Biochemist: The target is a SnoaL-like domain-containing protein: MSPKEIIEQFVEAFNKADYNSLANLYATDAINHQVAEGPITGRENIRKMFKLAFETADMICIVENIFEDNEWGILEWKDPLGLRGCGLFHIKRGKIAFQRGYWDKLSFLRLHNLPLPTK

The starting design is a 94-residue minibinder: SERLTAKEELIQIIRDGIEMLQAIAFMLFRNPEYLEKSDQKEAKEAAEELEKVFKEFEKGEDGTEEALDNGLSKIARKFKRLTRRVKKRQRERA

Here is the predicted structure of the unmutated complex.
């Protein structure tokens, strides 16, 4: 399965809040590194992260672009409030082995009318 | 560069969750006009539950991570419902 096809499955599961299907797209020892928050290692920790995220907020990923080059894919996305982001996906043996997400935490907080952290 | 252990990453997930829920609680209490009286009571009770989870988290006791995670899940679902109501009523007044 190509990186683009895996990213499309990622977005489909994400938009259904299906954290189990999302987790199953990852390798057992995968890394999901959202730069605004920090790296999370392992399919089971990634599952827990998505579960809590979906329990906390309604999350929707709107695809702007998907690019791919060999084993790598790039997802450019936005959310319904206009937050934009970009994710890199490294695919090995049909699974996400490594993911890094870039999105602006300050813009997220402002768009959601949330206070800035005190630290 | 350094990779956190699985336990340290679970602790990070819990910490980030607590901080996000604290921010949401702050938003809810700044917007009481968008909540019914019973919703305001539910928000206050959920914020008290969050304070208890935060105090247990601060103790740092080994082996409590799953219980803390489960507690956060219950609080998160309550705040999600309340946030939906605030946003709906904000749209109605927009």
């Amino acid at each position: 399965m190509s990186p683009k096809e895996i990213i499309e499955q990622f977005v489909e599961a994400f938009n259904k809040a299906d954290y189990n299907s999302l987790a199953n797209l990852y390798a057992t020892d995968a890394i999901n590194h959202q730069v605004a928050e920090g790296p999370i290692t392992g399919r089971e920790n990634i599952r827990k992260m998505f579960k809590l995220a979906f329990e906390t907020a309604d999350m929707i990923c709107i695809v702007e672009n998907i690019f791919e080059d060999n084993e790598w894919g790039i997802l450019e996305w936005k959310d319904p409030l206009g937050l934009r982001g970009c994710g890199l996906f490294h695919i090995k043996r049909g699974k996400i082995a490594f993911q890094r997400g870039y999105w602006d935490k300050l813009s997220f907080l402002r768009l959601h009318n949330l206070p800035l952290p005190t630290k | 560069s350094e990779r956190l252990t699985a336990k340290e990453e679970l602790i990070q997930i819990i910490r980030d969750g607590i901080e996000m829920l604290q921010a949401i609680a702050f938003m809810l209490f700044r917007n009481p006009e968008y909540l019914e009286k019973s919703d305001q009571k539910e928000a206050k009770e959920a914020a008290e539950e969050l304070e208890k989870v935060f105090k247990e988290f601060e103790k740092g006791e080994d082996g409590t991570e799953e219980a803390l995670d489960n507690g956060l899940s219950k609080i998160a679902r309550k705040f999600k419902r309340l946030t939906r109501r605030v946003k709906k009523r904000q749209r109605e007044r927009a």

How does it sit on the target?

Structural biologist: Its helix 1 runs from target Ile40, Thr41 and Asn45 toward Phe108 and Pro115, while helix 3 follows the target from Lys48 to Asp58. These structures and all binding effects are model predictions, so experiments might disagree.

Biochemist: Binder Arg84, in helix 3, forms a salt bridge with target Asp58. What is predicted for binding with Arg84→Trp?

Structural biologist: Decline, and a large one. Tryptophan finds no lasting contact, and losing the charge that paired with Asp58 is the likely cost.

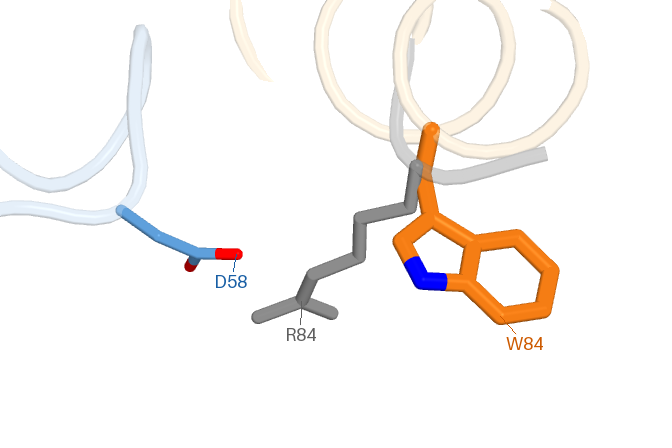
Arg84→Trp near target Asp58, with the old side chain gray, the new one orange and target residues blue. Dashes in these pictures mark polar contacts in a single prediction; the text counts only contacts that most of the models share.

Biochemist: Binder Glu9, in helix 1, rests against target Ile40 and Thr41 and hydrogen-bonds to Thr41's backbone and side chain. Would Glu9→Gln be preferred over the starting design?

Structural biologist: No, neither is predicted to bind better. Glutamine keeps the packing and backbone bond and reaches target Asn45, but the side-chain bond goes, as does binder Glu66's salt bridge to target Lys48. The charge at position 9 seems dispensable.

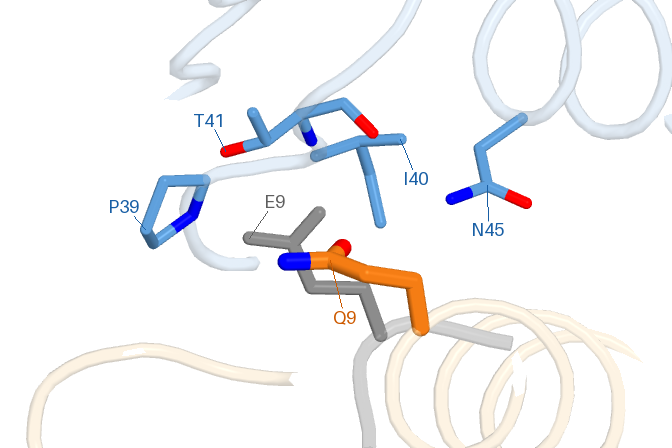
Glu9→Gln with target Pro39, Ile40, Thr41 and Asn45.

Biochemist: Binder Ala76, in helix 3, lies against target Glu55 and Thr56. How does Ala76→Phe look?

Structural biologist: Very poor; predicted binding deteriorates sharply. The mutant cannot be placed reliably on the target. Probably a ring does not fit where a methyl group sat.

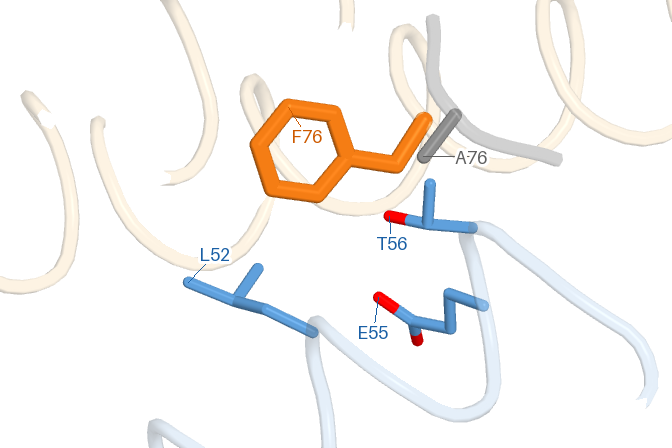
Ala76→Phe with target Leu52, Glu55 and Thr56.

Biochemist: Binder Arg3, in the opening loop, only grazes target Ile31 and Thr41. Is Arg3→Lys expected to keep, gain or lose binding?

Structural biologist: It is expected to lose binding. Lysine holds no consistent contact, and binder Glu66's bridge to target Lys48 disappears. Such faint local contacts do not readily explain the decline.

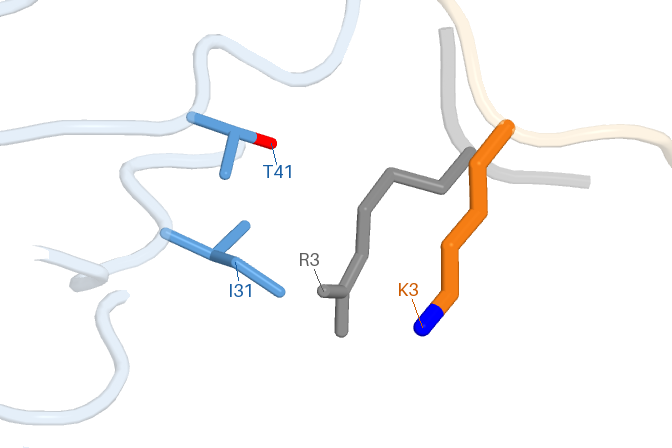
Arg3→Lys with target Ile31 and Thr41.

Biochemist: Binder Gln12, in helix 1, hydrogen-bonds to the backbone of target Glu37. Would Gln12→Asn strengthen the grip?

Structural biologist: No, it weakens the modelled grip. Asparagine has no stable partner on the target. It carries the same amide on a chain one carbon shorter, so reach is probably the problem.

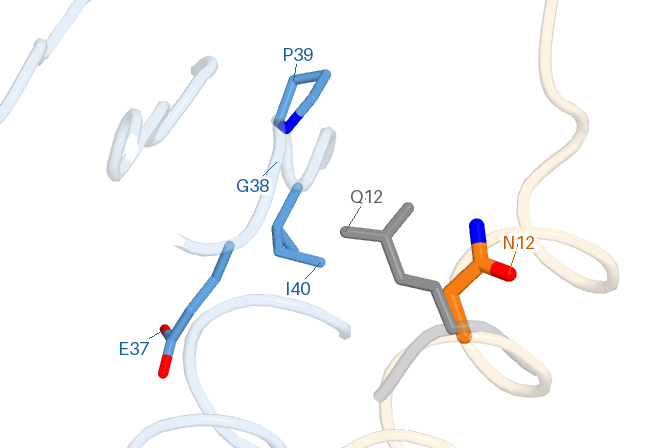
Gln12→Asn with target Glu37, Gly38, Pro39 and Ile40.

Biochemist: Back at binder Glu9, with its hydrogen bonds to target Thr41, does Glu9→Tyr show enhanced predicted affinity?

Structural biologist: No, the computed affinity is greatly diminished. No dependable binding arrangement emerges, so I can only infer that the bulky, rigid ring fits badly where the flexible glutamate and glutamine sit.

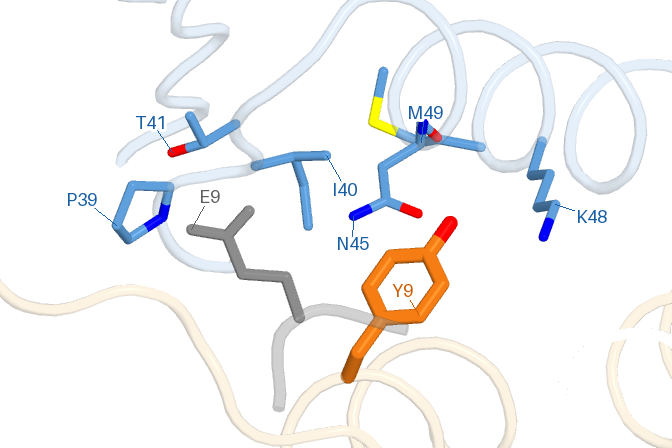
Glu9→Tyr laid onto the earlier design's pose, with target Ile40, Thr41, Asn45 and neighbors.

Biochemist: And Glu9→Leu, at that same spot against target Ile40 and Thr41? Give me the prediction.

Structural biologist: Decline, by a wide margin. Leucine touches target Thr41 and Asn45 but makes no hydrogen bond. Binder Ala6, Glu66 and Leu72 also lose their contacts with target Asn45, Lys48 and Leu52, respectively. Since glutamine is tolerated, a polar group bonding to the Thr41 backbone seems to help seat the binder.

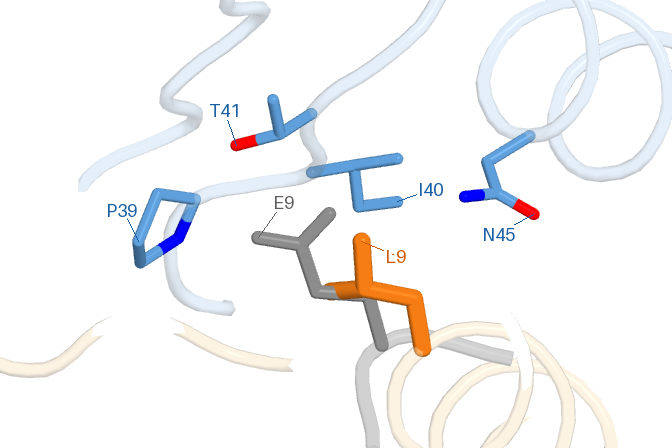
Glu9→Leu with target Pro39, Ile40, Thr41 and Asn45.

Biochemist: Binder Met20, in helix 1, leans on target Phe108. Would Met20→Ile be preferred?

Structural biologist: No, the starting design is predicted to bind far better. Isoleucine loses Phe108 and merely brushes target Thr56 and Leu114. Both side chains are hydrophobic, so methionine's length and flexibility probably matter.

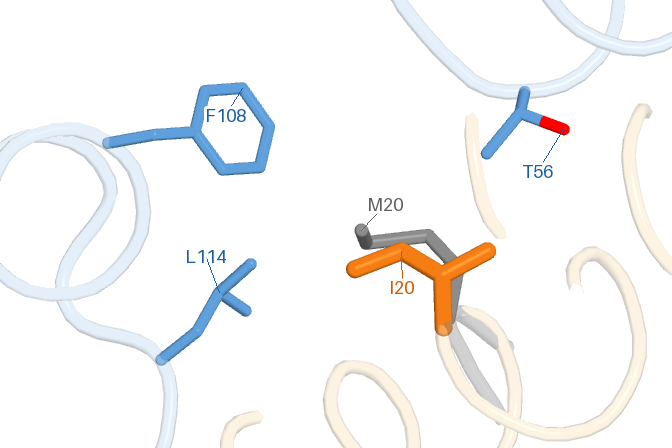
Met20→Ile with target Thr56, Phe108 and Leu114.

Biochemist: Binder Ile13, also in helix 1, nestles among target Ile40, Asn45 and Met49. How does Ile13→Leu look?

Structural biologist: Poor; computed binding deteriorates. Leucine retains Ile40 and Met49 but loses Asn45. The two residues are isomers, which suggests that this patch is sensitive to where the side chain branches.

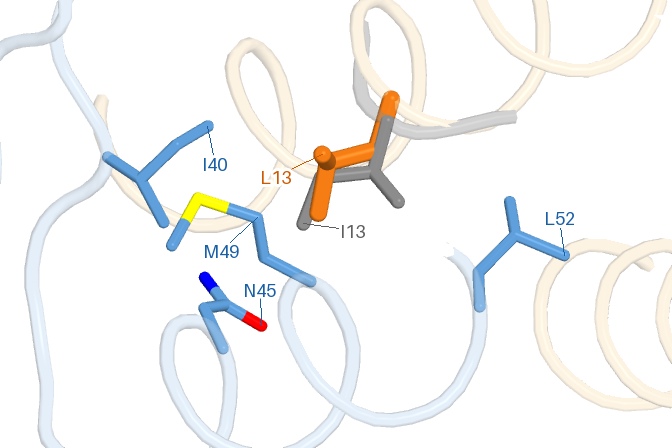
Ile13→Leu with target Ile40, Asn45, Met49 and Leu52.

Biochemist: Binder Ser73, in helix 3, hydrogen-bonds to target Lys51 and Glu55. Should I expect Ser73→Arg to keep, gain or lose binding?

Structural biologist: Expect a heavy loss. The mutant's position on the target is uncertain. Arginine may be too long for serine's place, and it would bring positive charge near Lys51.

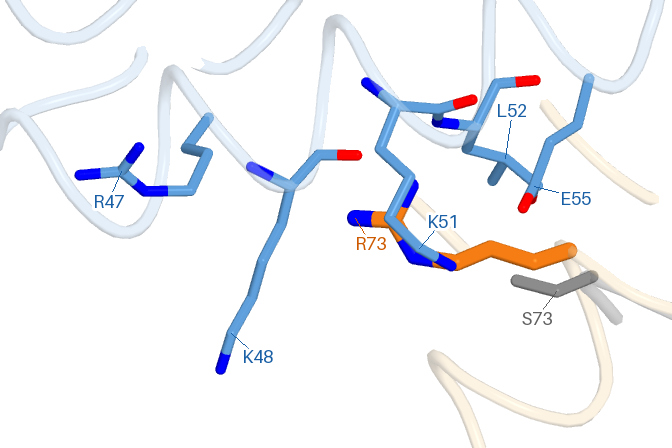
Ser73→Arg laid onto the earlier design's pose, with target Lys48, Lys51, Glu55 and neighbors.

Biochemist: Returning to binder Gln12 and its bond to the backbone of target Glu37, would Gln12→Val tighten the hold?

Structural biologist: No, the predicted hold loosens. Valine just skims target Ile40, and its side chain cannot hydrogen-bond. Together with asparagine, it suggests that this position needs both length and a polar tip.

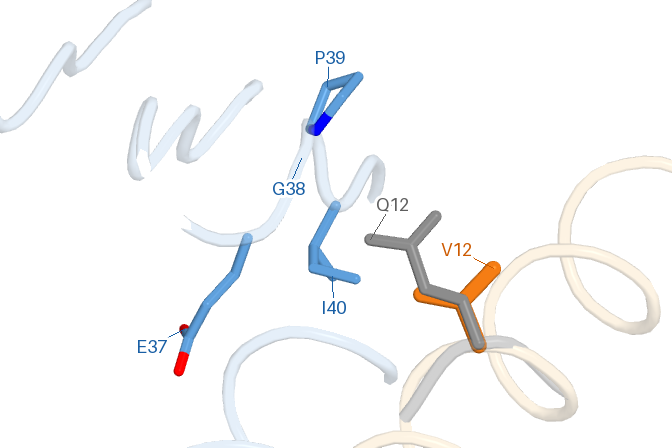
Gln12→Val with target Glu37, Gly38, Pro39 and Ile40.

Biochemist: Binder Ala23, in helix 1, sits against target Leu114 and Pro115. Does Ala23→Ile enhance the modelled affinity?

Structural biologist: No, it is predicted to fall steeply, and no trustworthy pose is found. Although this target loop offers hydrophobic contact, it may lie too close to admit a larger, branched side chain.

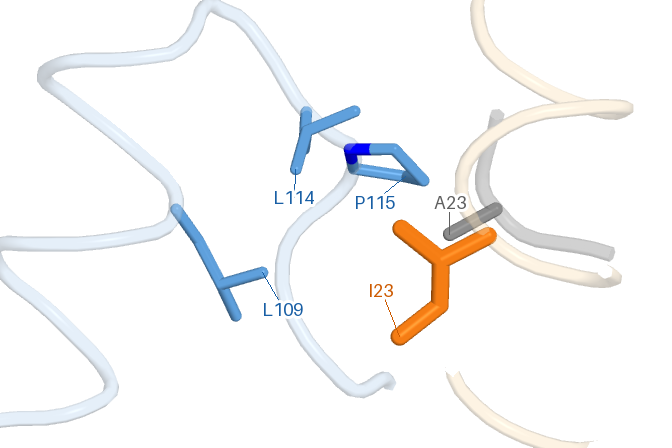
Ala23→Ile with target Leu109, Leu114 and Pro115.

Biochemist: Binder Ala6, early in helix 1, hydrogen-bonds through its backbone to target Asn45. A verdict on the predicted effect of Ala6→Arg?

Structural biologist: Decline. The backbone bond survives and arginine adds no contact, so the contacts leave this loss unexplained.

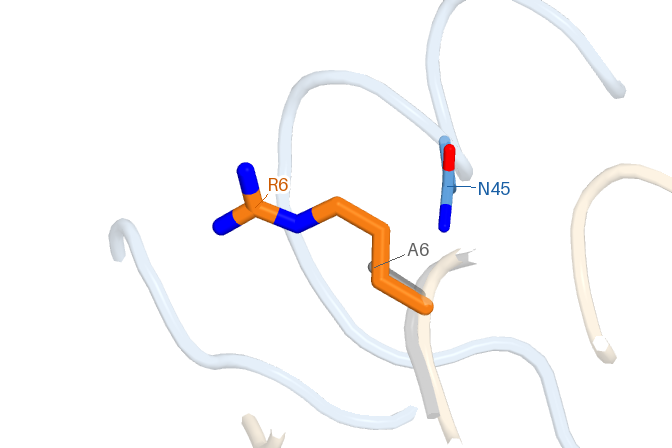
Ala6→Arg with target Asn45.

Biochemist: Binder Leu21, in helix 1, makes only glancing contact with target Thr56. Would Leu21→Thr be the better choice?

Structural biologist: No, modelled binding is much better with leucine. Threonine grazes Thr56 too, while binder Met20 gains contact with that residue and binder Glu66 loses target Lys48. Threonine is more polar and less suited to helices, so it may disturb the binder's own packing. The starting sequence remains the working design.

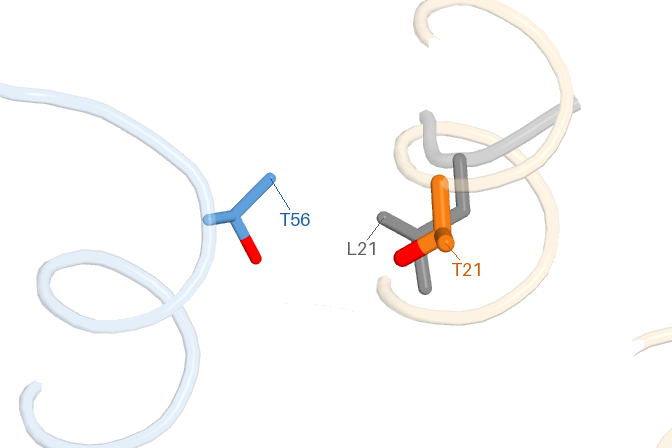
Leu21→Thr with target Thr56.

Biochemist: Binder Asp69, in helix 3, has no persistent contact with the target. How does Asp69→Tyr look?

Structural biologist: Promising: predicted binding improves. Tyrosine lies against target Lys48 and Leu52 and hydrogen-bonds to the Lys48 backbone. Its ring probably covers nonpolar surface that aspartate left unused, including the carbon chain of the lysine. This replacement joins the working design.

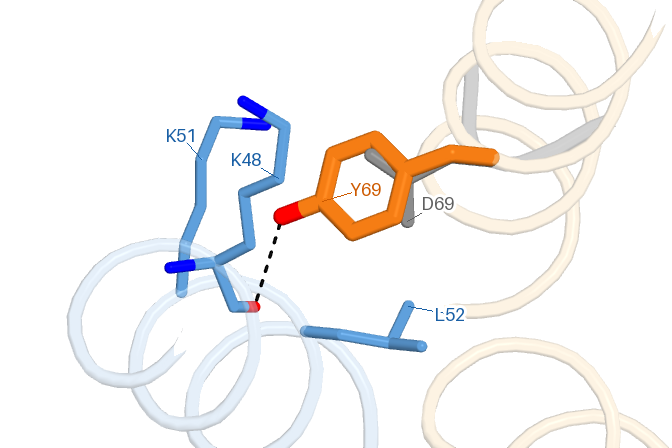
Asp69→Tyr with target Lys48, Lys51 and Leu52.

Biochemist: With Tyr69 in place, binder Glu9 still touches target Ile40 and bonds to Thr41. Is Glu9→Ser expected to keep, gain or lose binding?

Structural biologist: It is expected to gain binding. Serine fits against target Ile40 and Asn45 and keeps the bond to the Thr41 backbone. Glutamate and glutamine share that bond, whereas leucine lacks it and tyrosine seems too bulky. Serine may supply it with less crowding and less flexibility to give up. The working design now carries both replacements.

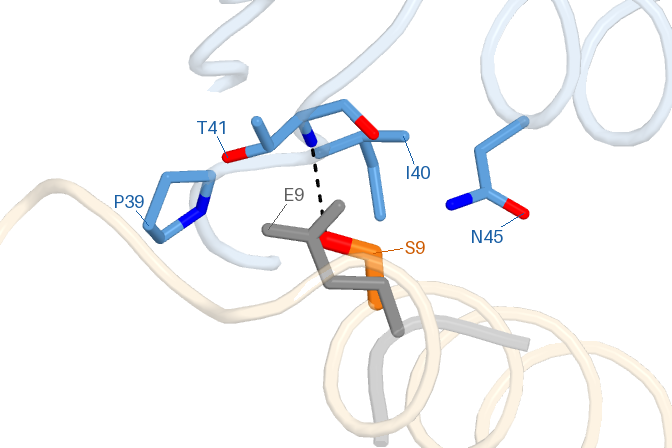
Glu9→Ser with target Pro39, Ile40, Thr41 and Asn45.

Biochemist: Binder Arg77, in helix 3, rests on target Glu55 and forms a salt bridge with it, but is near the positive target Lys51. Would Arg77→Lys strengthen the grip?

Structural biologist: No, computed binding stays roughly where it was. Lysine preserves both interactions with Glu55, and the close approach to Lys51 disappears without evident benefit. Either positive residue seems adequate, and the working design keeps arginine.

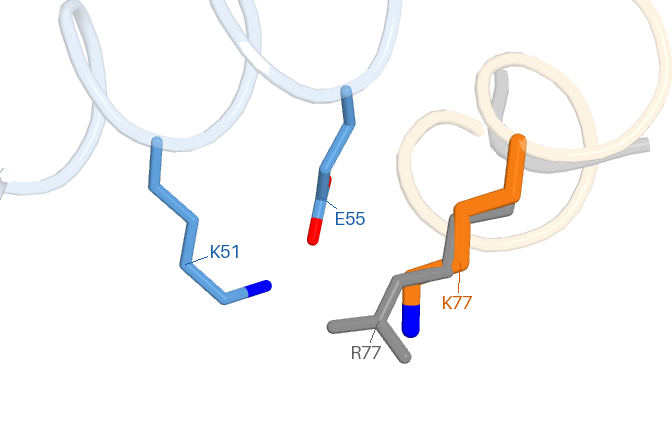
Arg77→Lys with target Lys51 and Glu55.

Biochemist: Binder Leu10, in helix 1, contacts target Lys48. Does Leu10→Arg show higher predicted affinity than the working design?

Structural biologist: No, the prediction is comparable. Arginine gives up Lys48 and lightly brushes target Asn45, suggesting that leucine's contact contributes little. Leucine stays.

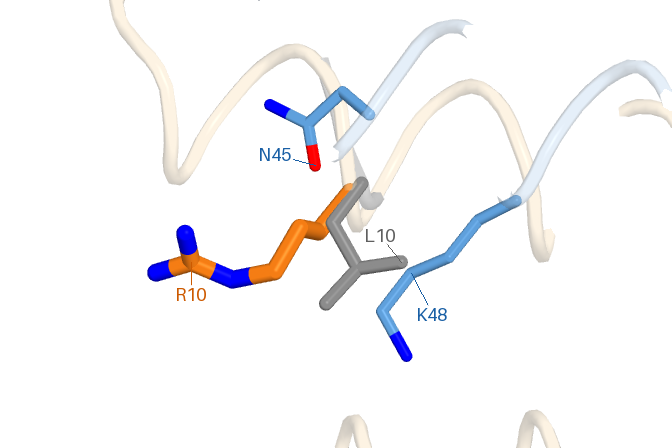
Leu10→Arg with target Asn45 and Lys48.

Biochemist: Which design comes out best overall?

Structural biologist: The Glu9→Ser + Asp69→Tyr mutant, which is predicted to bind far better than the start and has a confidently modelled interface.

Its sequence is: SERLTAKESLIQIIRDGIEMLQAIAFMLFRNPEYLEKSDQKEAKEAAEELEKVFKEFEKGEDGTEEALYNGLSKIARKFKRLTRRVKKRQRERA

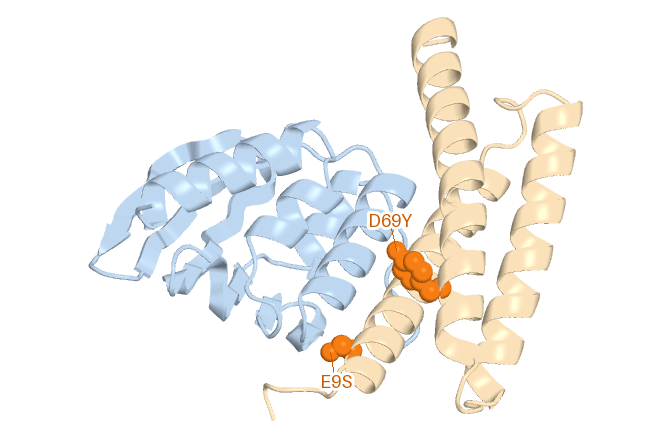
The whole final complex, with the target pale blue, the binder pale orange, and binder Ser9 and Tyr69 side chains as orange spheres.

Biochemist: What does this target want from a binder?

Structural biologist: Along helix 1, the predictions favor polar side chains that reach the target's backbone: a small serine at position 9 for target Thr41, and a longer glutamine at 12, which in the final design bonds to target Gly38 and Pro39. They also favor particular hydrophobic shapes, with binder Ile13 against target Ile40, Asn45 and Met49, binder Met20 reaching target Phe108, and a small Ala23 beside target Pro115.

Along helix 3, they favor tyrosine at 69 over target Lys48 and Leu52, and small residues at 73 and 76 beside target Glu55. Positive side chains suit the target's acidic residues, with arginine or lysine at 77 for Glu55 and arginine at 84 for Asp58.

They argue against bulk at binder positions 23, 73 and 76, leucine or tyrosine at 9, shorter side chains at 12 and 20, and trading the charge at 84 for an aromatic ring. They also favor keeping binder Arg3, Ala6 and Leu21, where the replacements lower predicted binding even though those side chains make little contact with the target.